The target was a DUF397 domain-containing protein.

Target sequence: MCTPTVIARKGNIAVTQCVNCKMVNIWNKSILISFTFSQFSSFVDVTSELEFDDYLESSPGGEEIVVLATPYPDISLVFTREEWYNFFAALAEATYMQEIYRMVHS

Starting nanobody, numbered sequentially along the chain: EVQLVESGGGLVQPGGSLTLSCAASGSISGILVMAWYRQAPGKKRELVAGITDDGRTVYMDSVKGRFTISRDNAKNSVYLQMNSLRAEDTAVYYCAALKRRSRRSVDTRLYWGQGTLVTVSS

Structure prediction before any mutation:
Amino acid sequence: MCTPTVIARKGNIAVTQCVNCKMVNIWNKSILISFTFSQFSSFVDVTSELEFDDYLESSPGGEEIVVLATPYPDISLVFTREEWYNFFAALAEATYMQEIYRMVHS
Amino acid sequence: EVQLVESGGGLVQPGGSLTLSCAASGSISGILVMAWYRQAPGKKRELVAGITDDGRTVYMDSVKGRFTISRDNAKNSVYLQMNSLRAEDTAVYYCAALKRRSRRSVDTRLYWGQGTLVTVSS
Repeated sequence: MCTPTVIARKGNIAVTQCVNCKMVNIWNKSILISFTFSQFSSFVDVTSELEFDDYLESSPGGEEIVVLATPYPDISLVFTREEWYNFFAALAEATYMQEIYRMVHS
Repeated sequence: EVQLVESGGGLVQPGGSLTLSCAASGSISGILVMAWYRQAPGKKRELVAGITDDGRTVYMDSVKGRFTISRDNAKNSVYLQMNSLRAEDTAVYYCAALKRRSRRSVDTRLYWGQGTLVTVSS
């Protein structure tokens, strides 16, 4: 039985991991995206240099948004500015908390 | 640039208590996690306790039930209440803060204080 640990929470974003299943989950309201540890690390790496202002688009309602590709080609994440900042704050925290949990369980 | 200033260390008898404090100053926006580490003579620096900005905590096993970490986000300060102190708790205790470098959301830096000595001795 996998017992997930919350390793980050920012706004509507939560990141959980299960070391036994070797999975990381990103929870965003109705969406759950599952990663292996390797996939999560790669996702963080490839997105680390992105800036909201460099990739702006308009939503159907005229709101400034960014569309972020996921490892699942038919699924993308759409973010407002605040959602973008919260999402990547959660990823940064999650990365560090993975190290912390490794230290206390080693 | 973040500066971390620890206080509250000292000499205490076994079974006694101490409260360590750490105040963050400077460019403190974007601090995500604050933590206490310790280093005893001849040992590697080890994590003692950590706390996130939303209040989630983690403790090393040997201090669970004896130590409590807390955080005051308004003062950008973290505290470590140490109860039932033992000789093996003798160490230099370091405050650490994980901060986002920029709006490039996953870039972070870990900042360290200079440390405060805790000695548990008769």

No experiment stands behind these structures or binding outcomes; all were computed.

## Mutant 1: Arg100

The binder received proline in place of Arg100, a CDR3 residue resting on target Ala89. Predicted binding was about equivalent, so the parent sequence stood. Proline found no lasting partner, suggesting that the arginine contributed little on balance.

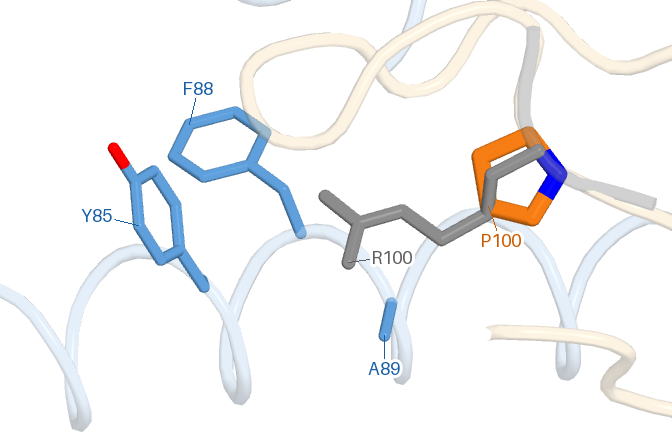
Proline in place of Arg100 near target Ala89, with the old side chain gray, the new one orange and target residues blue. The close-ups each come from a single predicted structure, whose polar contacts are dashed; the text counts only contacts that most of the models share.

## Mutant 2: Arg104 and Val106

Tyrosine in place of Arg104 came with proline in place of Val106. The arginine had formed a salt bridge with target Glu49 and touched Glu51; the valine had met target Ser48, Phe88 and Leu91. The modelled binder was about as sticky as before, and neither edit was kept. Tyrosine hydrogen-bonded to target Arg81 and Tyr85, and proline additionally reached target Val44 and Ala92, for no evident net gain.

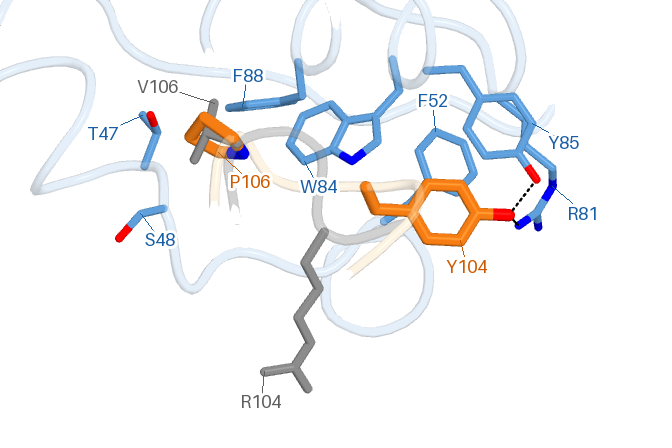
Tyrosine and proline in place of Arg104 and Val106, with target Ser48, Arg81, Tyr85 and Phe88.

## Mutant 3: Ser105

Tryptophan went in place of Ser105, which lay against target Phe88. Relative to the parent sequence, the predicted association weakened greatly. No reliable pose emerged; perhaps the indole was too bulky for the site.

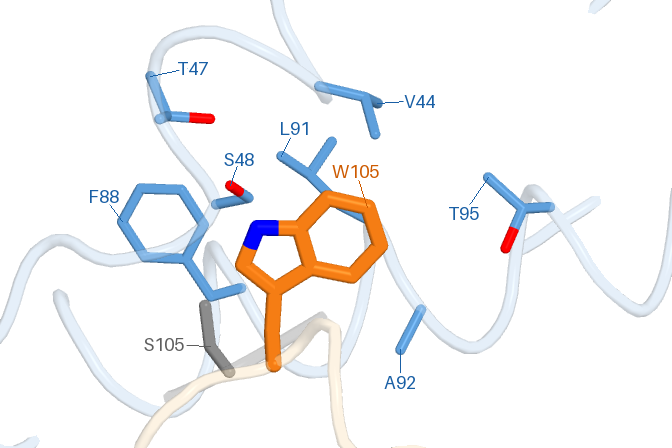
Tryptophan in place of Ser105, near target Phe88 and Leu91.

## Mutant 4: Asp107

Tyrosine went in place of Asp107, which sat near the similarly charged target Glu49. Computed binding was worse. The tyrosine touched target Ser48 and hydrogen-bonded to Glu49, contacts that did not explain the loss.

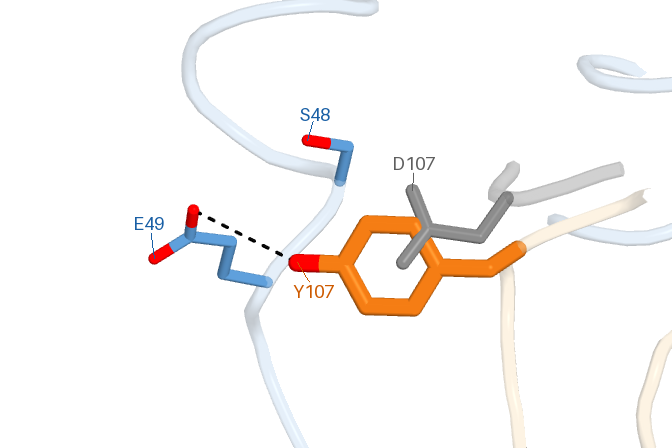
Tyrosine in place of Asp107, beside target Ser48 and Glu49.

## Mutant 5: Leu32

In CDR1, tyrosine went in place of Leu32, which leaned on Ala92 and Glu93 of a target helix. This made the binder far less sticky in the prediction. It could not be placed with confidence, possibly because a rigid ring fitted poorly so close to the helix.

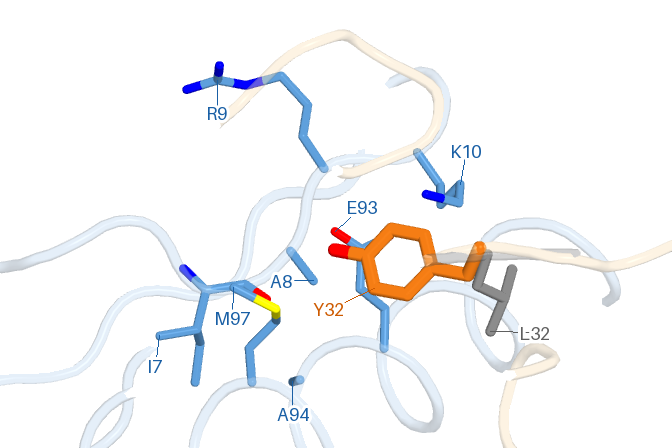
Tyrosine in place of Leu32, overlaid on the earlier pose near target Lys10 and Glu93.

## Mutant 6: Asp54

In CDR2, histidine went in place of Asp54, an acid close to target Glu93. The edit weakened the predicted association. Histidine hydrogen-bonded to target Glu93 and the Arg9 backbone, but binder Val33 lost target Met97 and binder Arg56 lost target Ala8. Those losses may have outweighed the new bonds.

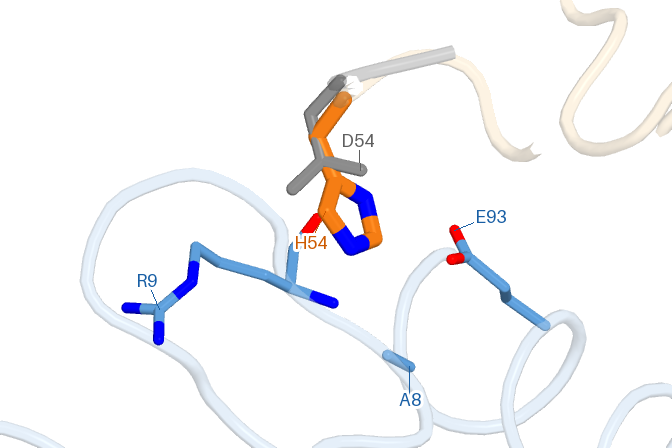
Histidine in place of Asp54, with target Arg9 and Glu93.

## Mutant 7: Thr52

Valine went in place of Thr52, which contacted target Glu93 and Met97. Predicted binding was far worse, with no trustworthy pose. Since the two side chains are nearly the same shape, the hydroxyl probably mattered, perhaps for the conformation of CDR2.

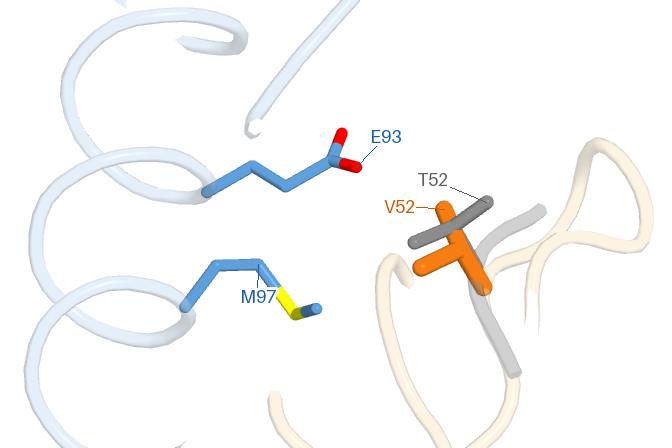
Valine in place of Thr52, beside target Glu93 and Met97.

## Mutant 8: Arg104 and Thr108

Glutamate in place of Arg104 was paired with alanine in place of Thr108. The arginine had engaged target Glu49 and Glu51, while the threonine grazed target Ala92. The modelled binder became stickier, and this mutant became the parent sequence.

Glu104 settled against target Tyr85, although near the like charge of target Asp53, and Ala108 still only brushed Ala92. These contacts offered no clear explanation, and neither edit could be credited alone.

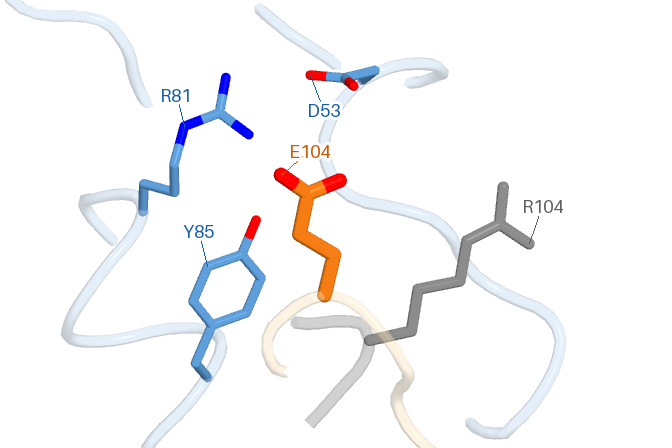
Glutamate in place of Arg104, with target Asp53, Arg81 and Tyr85.

## Mutant 9: Asp53 and Asp54

The binder received leucine in place of Asp53 and serine in place of Asp54. Both acids had sat near target Glu93, and the first formed a salt bridge with target Lys10. The predicted association weakened sharply, leaving no dependable pose. Losing both acids may have disturbed the loop or its attraction to the target's basic strand.

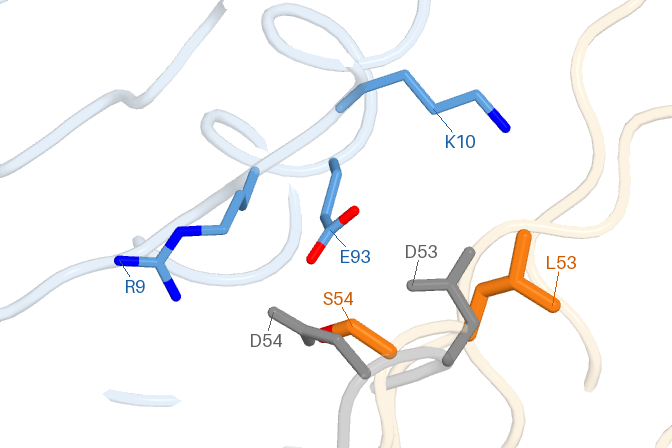
Leucine and serine in place of binder Asp53 and Asp54, near target Arg9, Lys10 and Glu93.

## Mutant 10: Asp53

Proline went in place of binder Asp53, the partner of target Lys10. Computed binding was roughly equivalent, and the edit was not kept. Proline merely skimmed target Glu93, so the salt bridge appeared dispensable, its loss perhaps offset by reduced repulsion from Glu93.

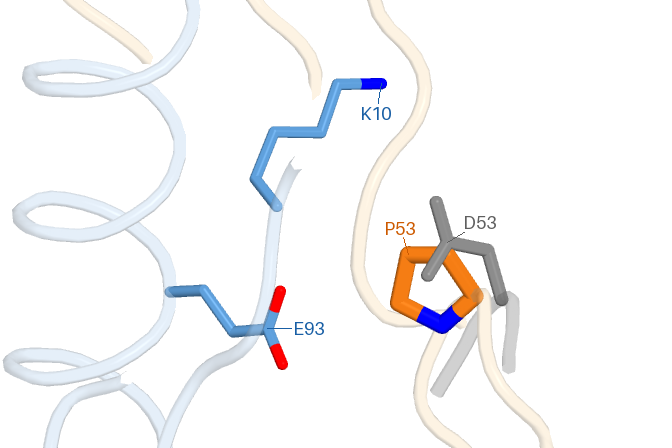
Proline in place of binder Asp53, with target Lys10 and Glu93.

## Mutant 11: Val106

Proline in place of Val106 was now tried alone, where valine touched target Ser48 and Phe88. The binder's predicted stickiness hardly changed, and the parent sequence stayed. Proline made only glancing contact with target Ser48 and Glu51. New hydrogen bonds may have compensated, from binder Arg100 to target Asn86 and from binder Arg101 to the backbone of target Leu50.

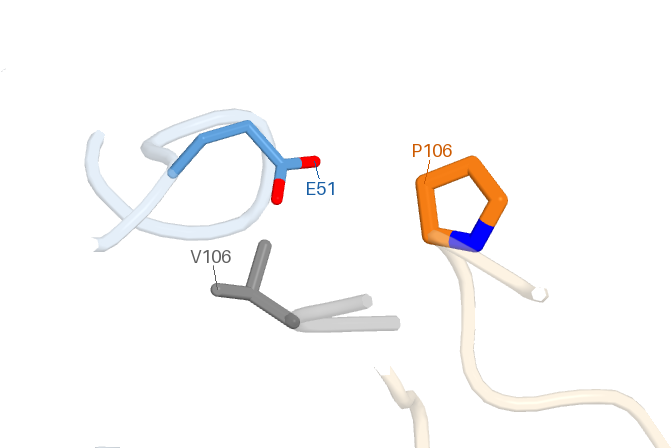
Proline in place of Val106, near target Glu51.

## Mutant 12: Leu32

Tyrosine in place of Leu32 was repeated on the newer parent sequence, where leucine still met target Ala92 and Glu93. The modelled association again weakened greatly. No convincing pose appeared, reinforcing the suspicion that the ring did not fit.

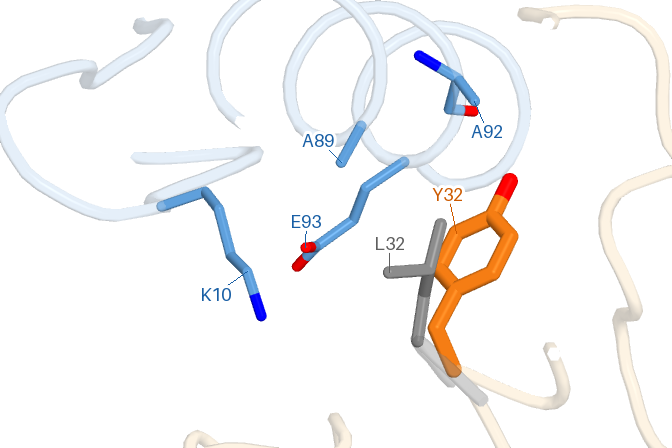
Tyrosine in place of Leu32, with target Ala92 and Glu93.

## Mutant 13: Arg56 and Glu104

Glycine in place of Arg56 accompanied aspartate in place of Glu104. The arginine had bonded to the backbone of target Val6 and formed a salt bridge with Glu93; the glutamate lay on target Tyr85. Predicted binding was far worse, and the pose was uncertain. Losing the arginine's hold on both strand and helix was a plausible cause, though neither edit was isolated.

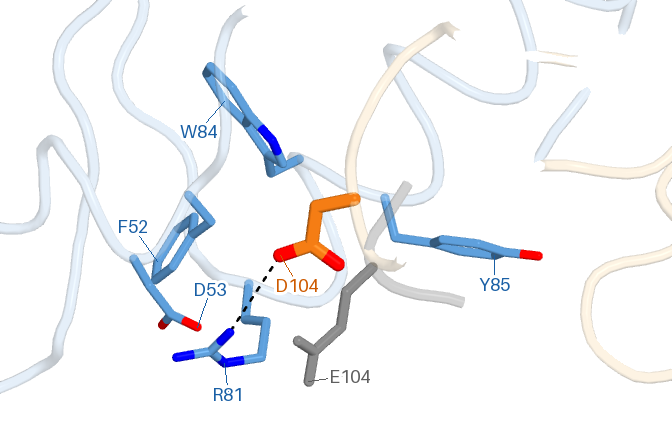
Aspartate in place of Glu104, near target Asp53, Arg81 and Tyr85.

## Mutant 14: Leu32 and Arg103

Glutamate in place of Leu32 came with valine in place of Arg103. The leucine had rested on target Ala92 and Glu93, and the arginine grazed target Tyr85. The pair rendered the modelled binder less sticky. It docked differently, with Glu32 against target Val104 and binder Val103 lacking a consistent partner. Repulsion from target Glu93 may have encouraged the move.

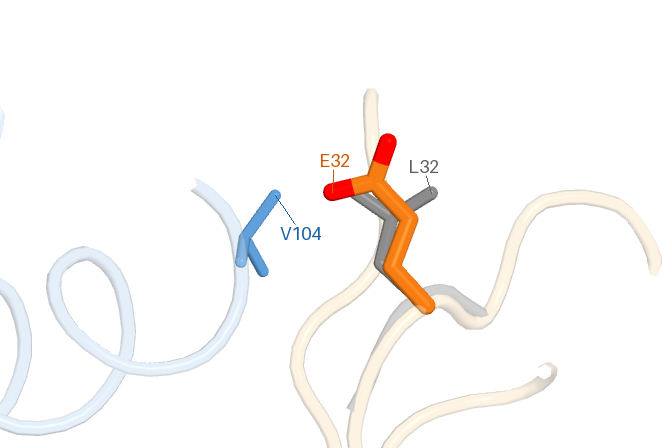
Glutamate in place of Leu32 beside target Val104, with the old binder overlaid on the new pose.

## Mutant 15: Glu104

Glycine went in place of Glu104, which lay on target Tyr85 near target Asp53. This left the predicted association essentially unaltered, and glutamate was retained. Glycine made a backbone hydrogen bond with target Trp84, and the glutamate side chain seemed inessential.

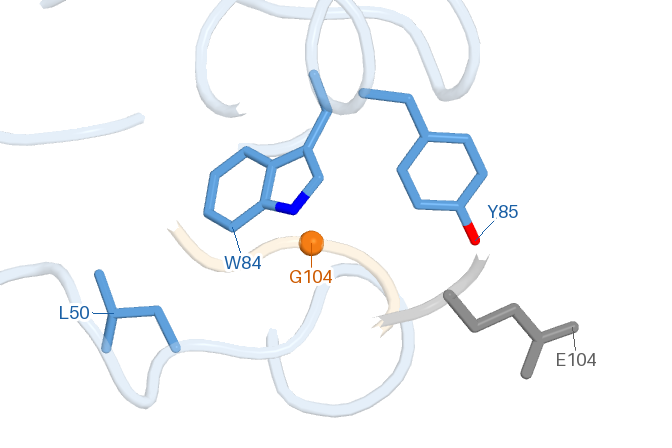
Glycine in place of Glu104, with target Trp84 and Tyr85.

## Mutant 16: Leu98

Isoleucine went in place of Leu98, which pressed against target Tyr96. Computed binding was worse. Isoleucine kept that contact, but binder Leu110 lost its own with the same ring, suggesting that branching nearer the backbone upset their shared packing.

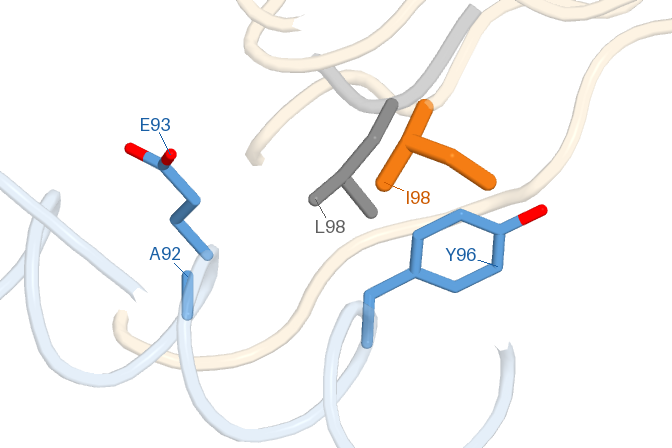
Isoleucine in place of Leu98, beside target Tyr96.

## Mutant 17: Val33

Leucine went in place of Val33, which nestled among target Glu93, Tyr96 and Met97. The binder was predicted to be less sticky. Leucine touched target Tyr96 and Ile100 instead, and binder Thr52 also lost Met97. The longer side chain probably spoiled a close fit.

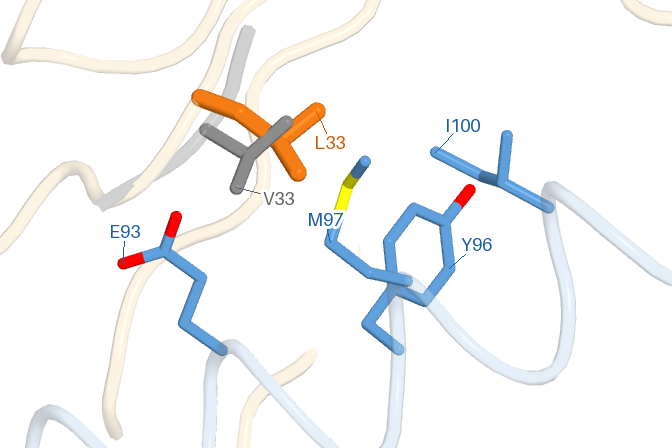
Leucine in place of Val33, with target Tyr96, Met97 and Ile100.

## Mutant 18: Leu110

Isoleucine went in place of Leu110, another neighbour of target Tyr96. The modelled association stayed about level, and the edit was not kept. Isoleucine still reached the ring, so this position seemed less particular about shape than binder position 98.

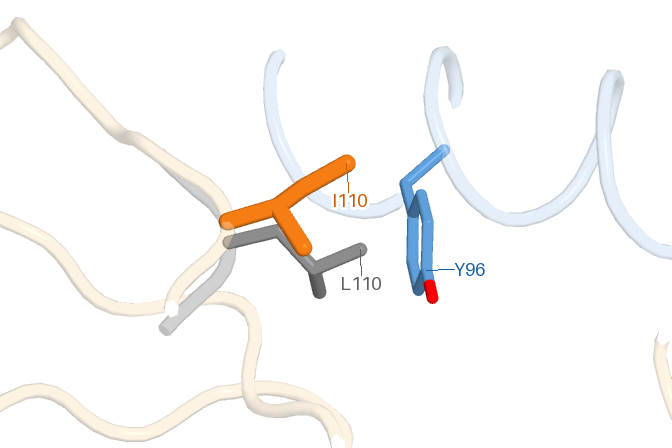
Isoleucine in place of Leu110, beside target Tyr96.

## Mutant 19: Arg100

Glutamine went in place of Arg100, which now touched target Tyr85 and Ala89 and hydrogen-bonded to the Tyr85 backbone. Predicted binding was better, and the edit was kept. Glutamine held only Ala89, while binder Leu47 gained contact with target Val104. Shedding the charge while preserving the Ala89 contact may have helped; the earlier proline had given up both.

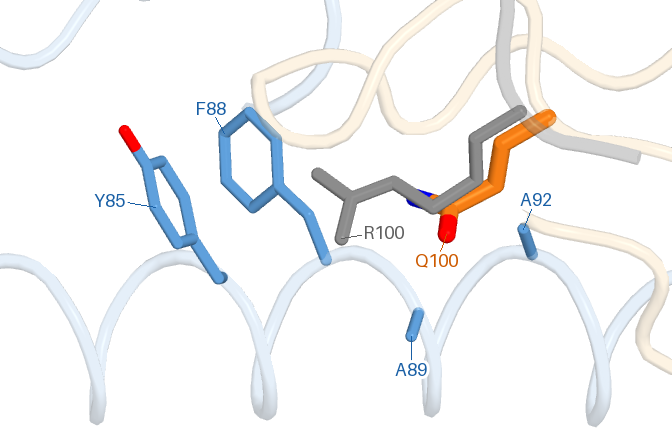
Glutamine in place of Arg100, near target Tyr85 and Ala89.

## What the predictions favored

The best design carried glutamine in place of Arg100, glutamate in place of Arg104 and alanine in place of Thr108. Its predicted binding was far better than the starting nanobody's, with moderate confidence in the interface.

Final sequence: EVQLVESGGGLVQPGGSLTLSCAASGSISGILVMAWYRQAPGKKRELVAGITDDGRTVYMDSVKGRFTISRDNAKNSVYLQMNSLRAEDTAVYYCAALKQRSRESVDARLYWGQGTLVTVSS

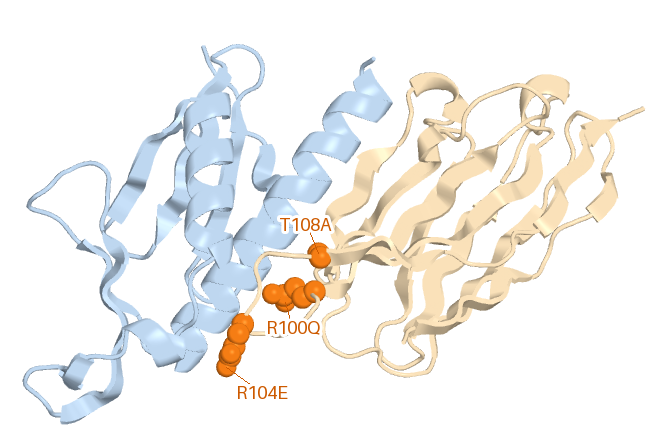
The final complex, with the target pale blue, the binder pale orange and the changed side chains as orange spheres.

The predictions favored a close, largely nonpolar fit along the target helix around Tyr96 and Met97. On the binder, that meant leucine at 32, compact valine at 33, threonine with its hydroxyl at 52, leucine at 98, and leucine or isoleucine at 110. Binder Tyr37 hydrogen-bonded to target Tyr96, and binder Leu47 and Val58 covered target Ile100 and Val104, though none of the three was varied. In CDR2, the results favored keeping Asp54 and probably Arg56, which linked the target's strand and helix.

The middle of CDR3 was more forgiving. The predictions preferred neutral glutamine at binder position 100 and tolerated glycine at 104 or proline at 106. They disfavored the aromatic residues tried at 32, 54, 105 and 107, and even conservative swaps at 33, 52 and 98. Extra contacts or the removal of a like-charge pair were not enough, by themselves, to improve predicted binding.